# Redesigning a nanobody against Lactobacillus PTS Man IIA

This site on Lactobacillus PTS Man IIA mixes hydrophobic helix side chains with polar and charged groups. A binder must cover the former without burying the latter unpaired. Structures and binding outcomes here are all computed, and none is measured.

Target: MYNIVIASHGPFAEAMKNSVKLFFPDERKITTVSIGEKGLTSFQTDLDKIFNSIEGQSTLFLVDLSYGTPFNEIAKRIFLVKNDSDIIAGANMPTLIEAINMRNQGYSLQEVIPRLMNISKLQTYSEKLKKIQNNPEDE

Starting nanobody: EVQLVESGGGLVQAGESLRLSCAASGSTSGIFIMGWYRQPPGKQREGVAAIIVNGVLFYAESVKGRFAISKANAKNTVYLQMNSLRPEDTAVYYCKVHRLARAYWGQGTQVTVSS

Computed backbone of the complex, before any changes:
């Protein structure tokens, strides 16, 4: 059972956690950390507390952006721990919901990452219409 | 799976330099951190230096200004240039990579720095 940590610039991480409670009101092991006006040192302190609390446990990190302070600070700390961990950047509500679903079904972190990469893709209505139009017409 | 092959260790005198290399092979797509740990005699392993996929570097305080990490992207190879070596740098040096939520370790290469 892996932990989920959501990290962001500003309140995005907390908003995602609060929003997902509509679907999973009793869900645990979802932690948020944000870099904001208090700056880098405050963020680093909060992140160090999180890494101490998740010691010995596999952890999935969801971050807002590929290039940013949350990503870089988490990656440095992942290198320094023995746990299996990974980072998904550009995380969104479908990513978070599926991560919770798969965790509740007992999937390992290695099993979850490929499925999350697929579910997080944006899809246009035009692409769905192409799939419908390619179906056989016999009836 | 990832296979890691380290090289470049050896015996040197204090003040000299060594360059370690670690070549990653196998399923290398998705490696997002490559770097080095070391284990001094009678001590626990400690992180030395790492390079993140976006080029960001970090170093342990004890090696800043003396060690430099770099990566040859086309070869999936990470290097550790160790300058101004001191006897306290004596350790087994391990390559470590993270790929798809999993950490992989090399077998280690001995670095011995004599007075």
């Amino acid at each position: 059972m892996y932990n989920i940590v959501i990290a962001s610039h500003g309140p995005f991480a907390e908003a995602m956690k609060n929003s997902v409670k509509l679907f999973f009101p009793d869900e645990r092991k979802i932690t948020t950390v944000s870099i904001g006006e208090k700056g880098l040192t405050s963020f680093q302190t909060d992140l160090d507390k999180i890494f101490n609390s998740i010691e010995g446990q596999s952890t999935l990190f969801l971050v807002d952006l590929s290039y940013g302070t949350p990503f870089n600070e988490i990656a440095k700390r992942i290198f320094l721990v023995k746990n299996d961990s990974d980072i998904i950047a550009g995380a969104n509500m479908p990513t978070l919901i599926e991560a919770i679903n798969m965790r509740n079904q007992g999937y390992s972190l290695q099993e979850v990452i490929p499925r999350l990469m697929n579910i997080s893709k944006l899809q246009t209505y035009s692409e769905k219409l192409k799939k419908i139009q390619n179906n056989p017409e016999d009836e | 799976e990832v296979q890691l092959v380290e090289s470049g260790g050896g015996l040197v005198q204090a003040g000299e330099s060594l360059r370690l290399s670690c070549a990653a092979s196998g399923s290398t797509s998705g490696i997002f951190i490559m770097g080095w740990y070391r284990q001094p005699p009678g001590k626990q392993r400690e992180g030395v230096a790492a390079i993140i996929v976006n080029g960001v570097l970090f170093y342990a305080e004890s090696v800043k200004g003396r060690f430099a990490i770099s990566k040859a992207n086309a070869k999936n190879t990470v290097y550790l240039q160790m300058n101004s070596l001191r006897p306290e740098d004596t350790a087994v040096y391990y390559c470590k990579v993270h790929r798809l939520a999993r950490a992989y370790w090399g077998q280690g290469t001995q670095v011995t720095v004599s007075s």

Numbering runs sequentially along each chain, without an antibody scheme. Initially, binder I33, Y37, A50 and K96 surround target F79, with Y37 and K96 also hydrogen bonding to its backbone. CDR2 reaches target Y67 and N72, and CDR3 reaches target D86 and L109. Each step changes the running best.

## H98N

The model suggests that H98N, in CDR3, raises affinity, and it is carried forward. Histidine rests against target I78, whereas asparagine only grazes target I78 and F79. Binder I52 gains contact with target F71, so the smaller residue may let the interface settle differently.

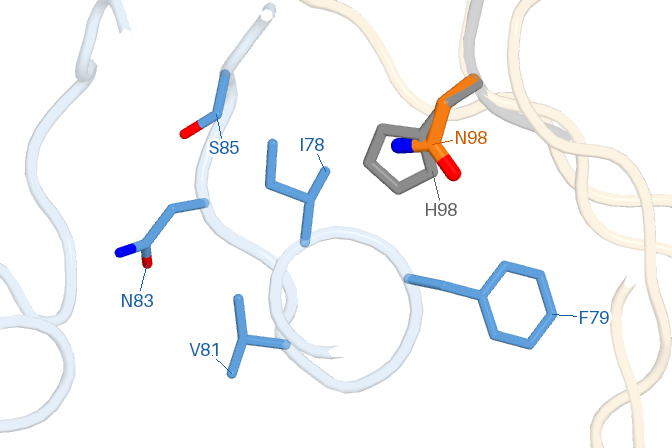
H98N near target I78 and F79, with the old side chain gray, the new one orange and target residues blue. Only one of the repeated predictions is pictured each time, with dashes for its possible hydrogen bonds; the text follows the consensus of the predictions, so the two can differ.

## I33V

The I33V variant is predicted to bind more tightly than the running best, and replaces it. In CDR1, isoleucine touches target A75, I78 and F79, while valine keeps only F79. Binder F58 loses target F79, but binder I52 gains target N72 and K76. Removing one carbon perhaps lets CDR2 approach the helix.

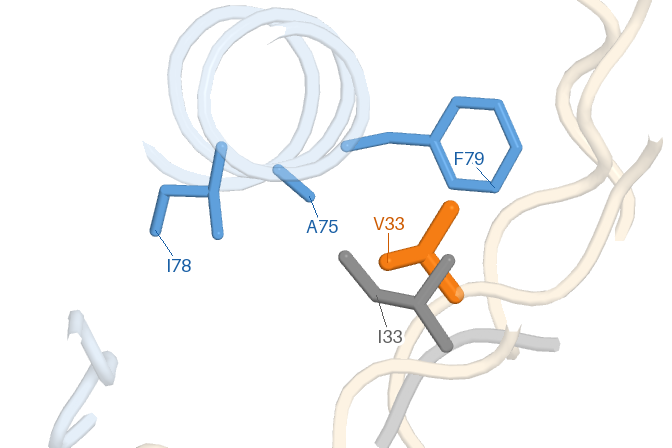
I33V beside target A75, I78 and F79.

## L100G

With L100G, the nanobody is predicted to associate far less readily. The CDR3 leucine's backbone hydrogen bond to target D86 disappears, and binder F32 and A101 also lose their interactions with that aspartate. Glycine's flexibility probably loosens the loop that presents these backbone groups.

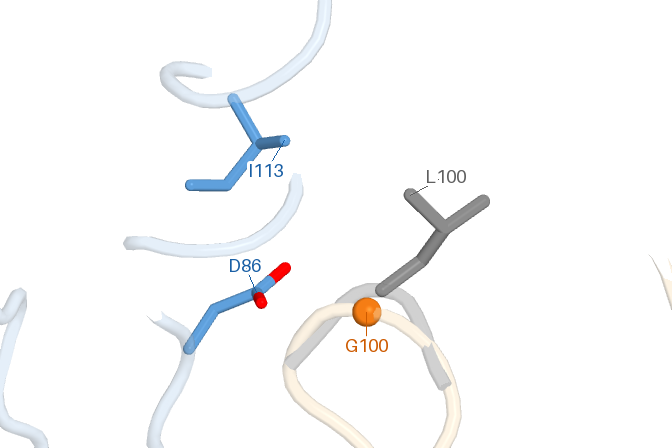
L100G with target D86 and I113.

## F32H

Modelled affinity falls sharply with F32H. The CDR1 phenylalanine lies against target I78 and D86, while histidine merely brushes D86, and binder I52 loses target K76. A smaller, more polar ring seems a poor cover for the isoleucine.

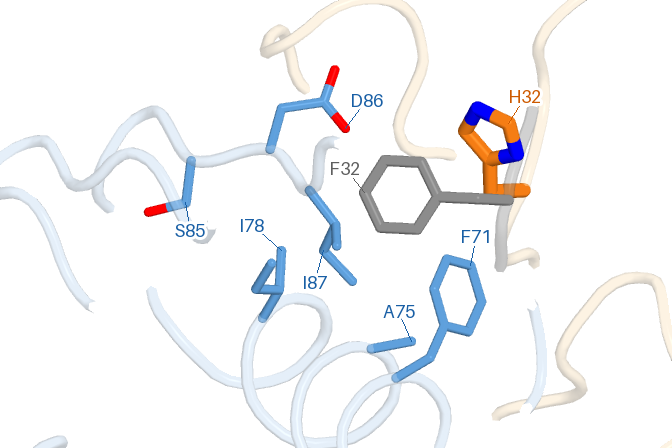
F32H among target F71, I78, D86 and I87.

## N54V

N54V is predicted to bind less tightly than the running best. The CDR2 asparagine touches target Y67 and hydrogen bonds to target N72. Valine makes no lasting contact, and binder I52 also loses N72, suggesting that the branched side chain unsettles the loop.

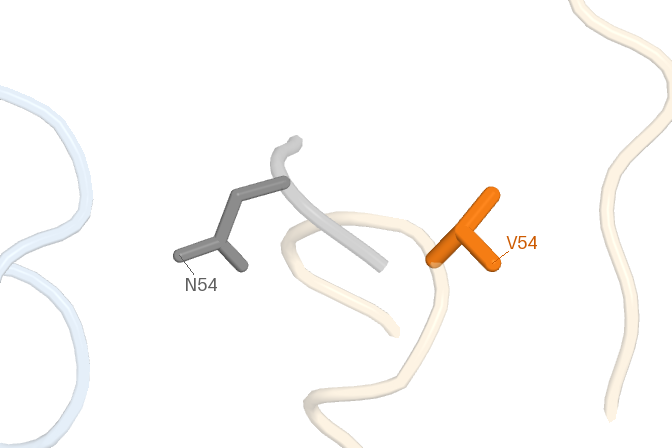
N54V, with the old binder laid onto the new pose and no target residue close enough to draw.

## V56H/A101K

V56H/A101K is expected to associate far less readily, and the model cannot place it reliably. Beforehand, V56 in CDR2 skims target N72, while A101 in CDR3 touches target L109 and bonds through its backbone to target D86. Lysine may crowd that spot, but the two changes cannot be judged separately.

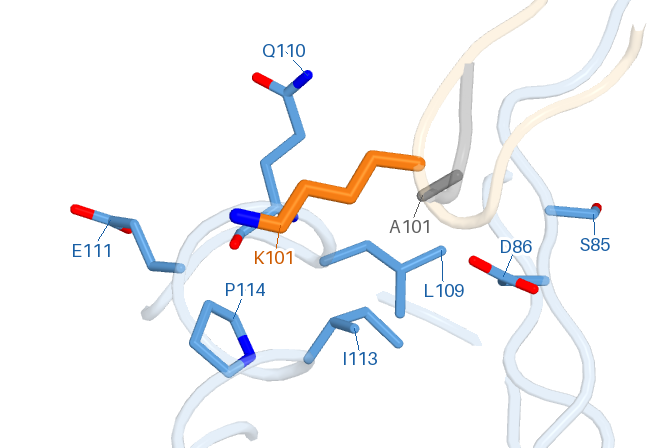
A101K near target D86, L109 and Q110, with the variant laid onto the earlier pose.

## N54G

The model leaves predicted affinity about where it was with N54G, which is not adopted. Glycine gives up the hydrogen bond to target N72 and scarcely reaches target Y67, but binder V56 now meets N72. The bond therefore looks dispensable, and valine's shape may explain its earlier cost.

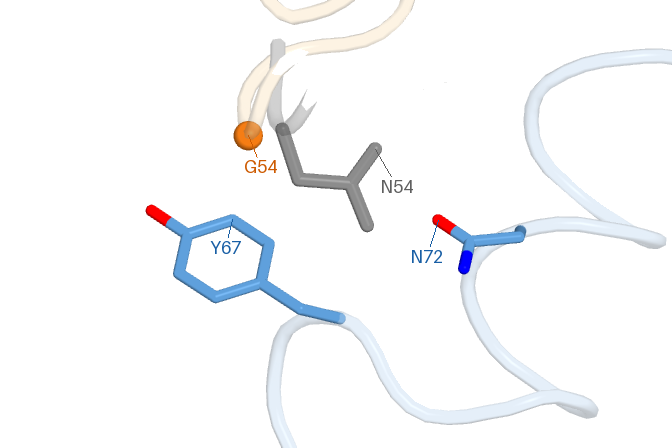
N54G beside target Y67 and N72.

## R102Y

R102Y, in CDR3, is expected to bind less tightly than the running best. Both side chains lie against target Q110, although binder I52 loses target K76. Arginine's charge or flexibility may suit this polar edge, but the contacts offer no clear cause.

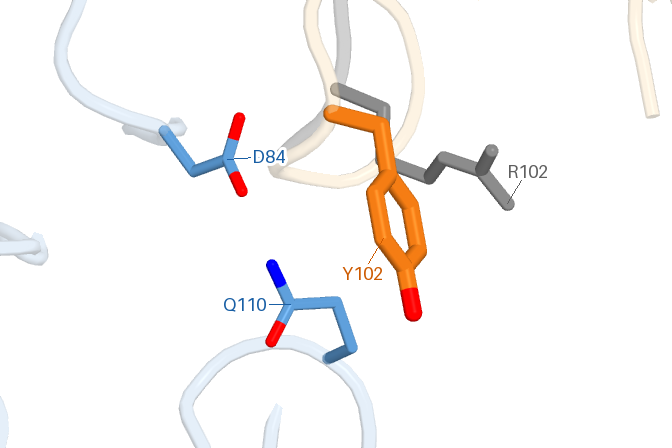
R102Y with target D84 and Q110.

## V53W

The V53W variant is predicted to associate less readily. This CDR2 position trades target Y67 for target S66 and F71, and binder I52 loses target K76. The bulky indole finds new surface, possibly by displacing its own loop.

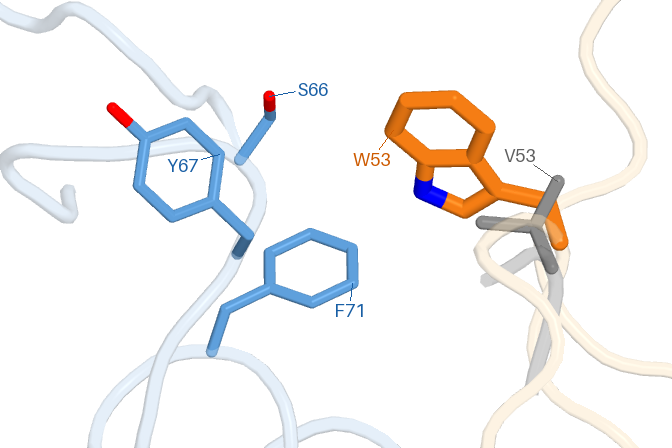
V53W among target S66, Y67 and F71.

## G35S

Computed affinity drops steeply with G35S, and no dependable pose emerges. The CDR1 glycine sits at the fringe of contact with target F79. Its lack of a side chain probably leaves room that the target's ring needs.

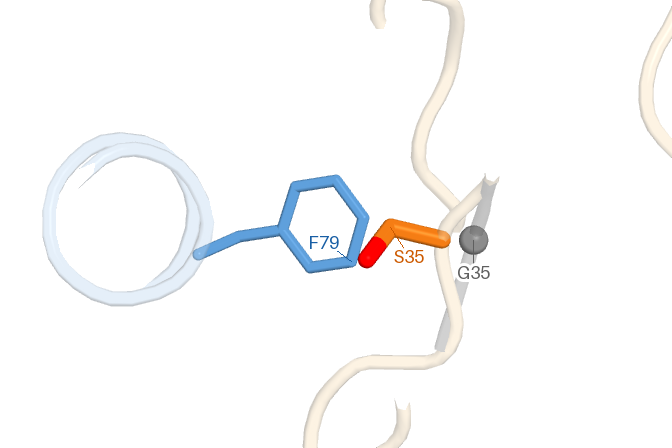
G35S beside target F79, with the variant laid onto the earlier pose.

## G35A/A101P

G35A/A101P is predicted to bind far less tightly, again without a trustworthy pose. Alanine adds a methyl group near target F79, while proline removes the backbone NH at a position that hydrogen bonds to target D86. Either could be responsible.

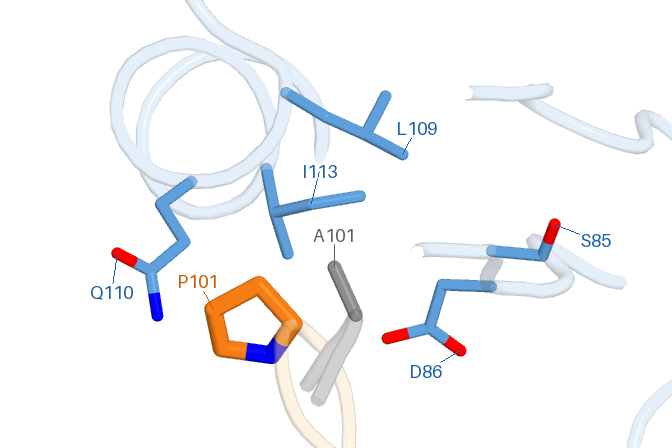
A101P near target D86 and L109, with the variant laid onto the earlier pose.

## F32A

F32A is expected to associate far less readily, and its placement is uncertain. Alanine removes the ring that covered target I78 and D86. Together with the histidine result, this suggests a need for a large hydrophobic side chain here.

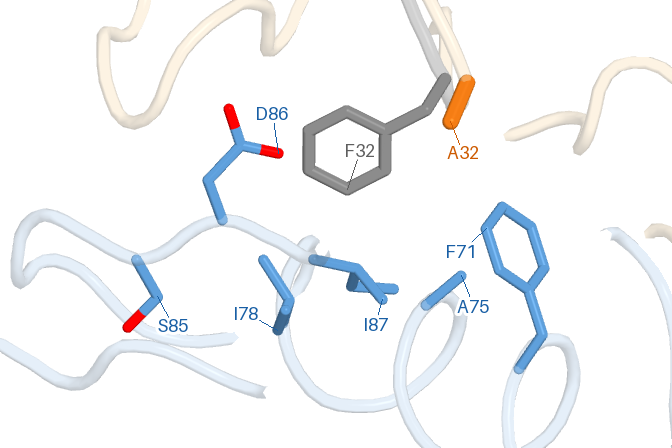
F32A among target F71, I78, D86 and I87.

## I52L/L57T

The model suggests higher affinity for I52L/L57T, and both CDR2 changes are kept. Leucine retains isoleucine's contacts with target N72 and A75 but releases K76. Neither residue at binder position 57 steadily touches the target. Better fit or a better loop shape is plausible, but neither change can claim the gain alone.

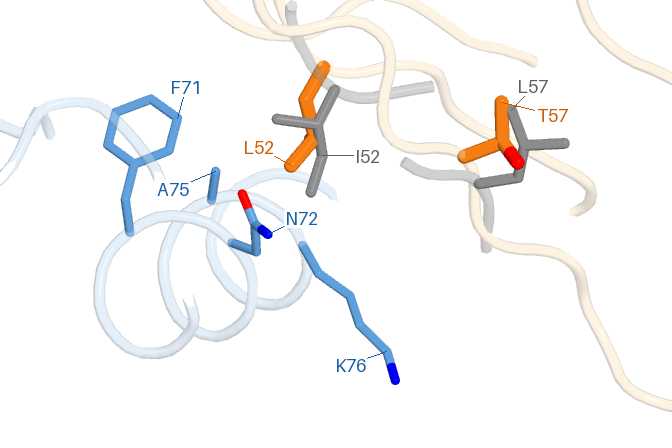
I52L/L57T with target F71, N72, A75 and K76.

## V33I

The reversion V33I is predicted to bind far less tightly than the running best. Both residues touch target F79, but with isoleucine, binder N54 loses its hydrogen bond to target N72. Since N54G tolerated that loss, it more likely signals a shift of CDR2 caused by crowding.

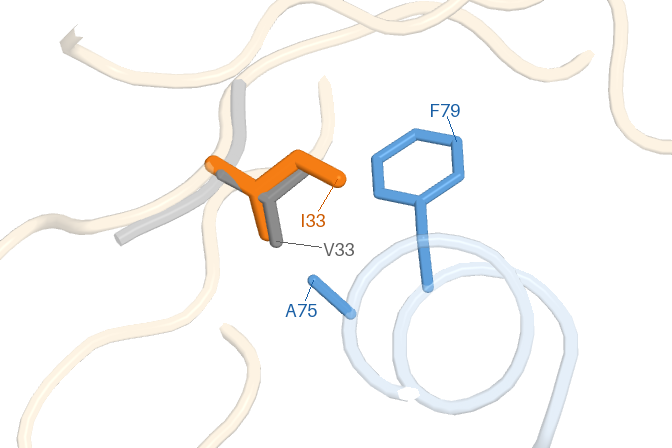
V33I beside target A75 and F79.

## L52S/N54V

L52S/N54V is predicted to associate less readily. Serine exchanges leucine's contacts with target N72 and A75 for a hydrogen bond to N72. Valine keeps target Y67 but cannot make asparagine's bond. N54V was already unfavorable alone, so serine's share is unknown.

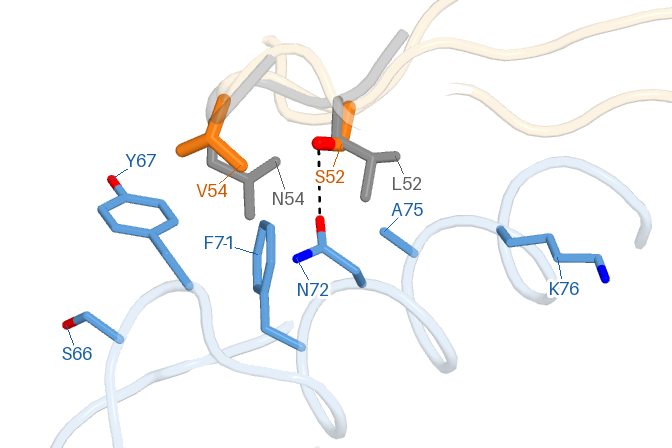
L52S/N54V near target Y67, N72 and A75.

## M34Q

Modelled affinity is essentially unchanged by M34Q, so methionine stays. Both residues at this CDR1 position make only glancing contact with target F79, which may explain why added polarity matters little.

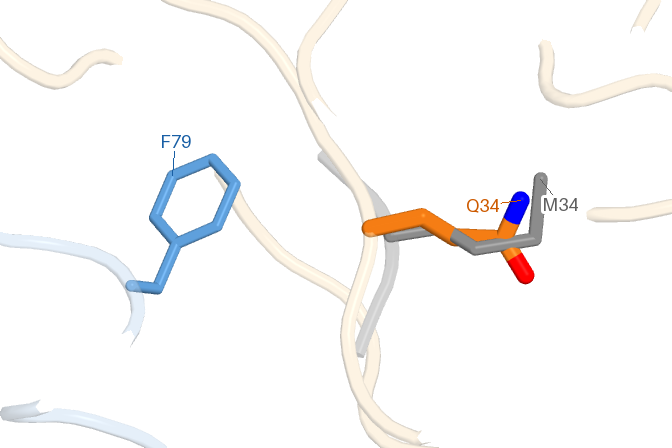
M34Q near target F79.

## R99G

R99G is predicted to bind more tightly, and it becomes the running best. Neither CDR3 residue does more than graze target D86, but binder F32 gains target A75 and binder N98 settles against target I78. Glycine may free the loop to seat its neighbors.

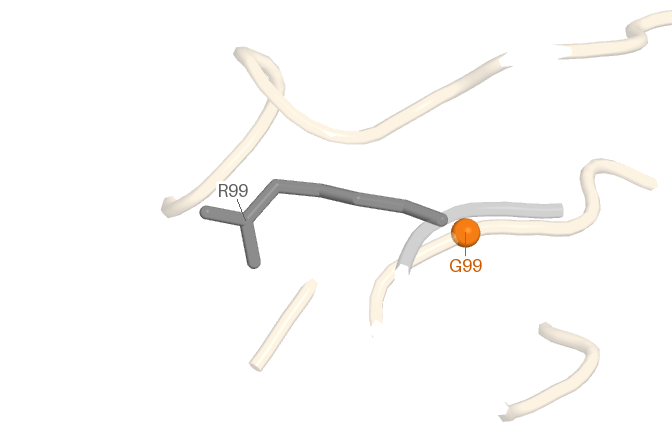
R99G, with no target residue close enough to draw.

## N54L

The N54L variant is expected to associate less readily. Leucine touches target Y67 instead of hydrogen bonding to target N72, and binder V53 shifts from target F71 to Y67. As with valine, a branched hydrophobic side chain seems to misplace CDR2.

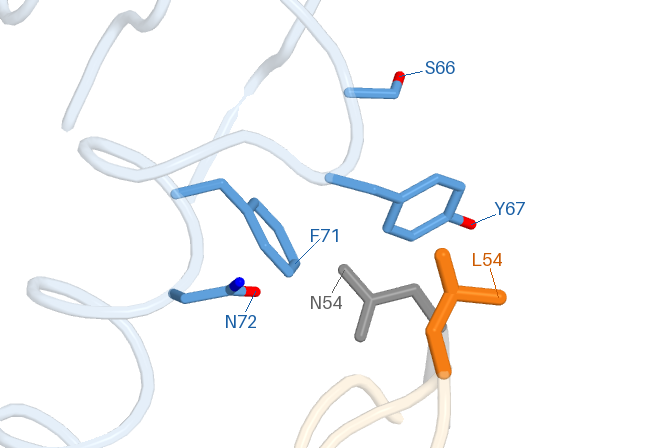
N54L with target Y67, F71 and N72.

## The resulting design

The best design overall carries I33V/I52L/L57T/H98N/R99G. Its interface is confidently modelled, and its predicted binding is far stronger than that of the starting nanobody.

Final sequence: EVQLVESGGGLVQAGESLRLSCAASGSTSGIFVMGWYRQPPGKQREGVAAILVNGVTFYAESVKGRFAISKANAKNTVYLQMNSLRPEDTAVYYCKVNGLARAYWGQGTQVTVSS

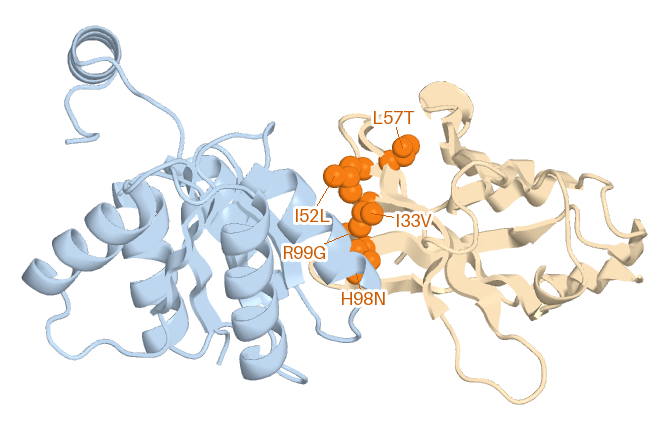
The whole final complex, with the target pale blue, the binder pale orange and the changed side chains as orange spheres.

## What this target wants

The predictions favor a close fit around target F79, with valine at binder position 33 and glycine at 35. Binder Y37, A50 and K96 complete this pocket, with Y37 and K96 bonding to the target backbone, though these three were never varied. Binder position 32 calls for a large hydrophobic ring across target A75, I78, D86 and I87.

In CDR2, the favored arrangement places L52, introduced together with T57, against target F71, N72 and A75, and a compact V53 against F71. Binder position 54 accepts asparagine or glycine. In CDR3, the model prefers small residues at 98 and 99, retention of L100, and R102 beside target Q110. Binder A101 supplies backbone bonds to target D86 and Q110.

The predictions argue against added bulk at binder positions 33, 35 and 53, branched hydrophobic residues at 54, a smaller side chain at 32, glycine at 100 and tyrosine at 102. Lysine and proline at 101 remain suspect, having appeared only in paired changes.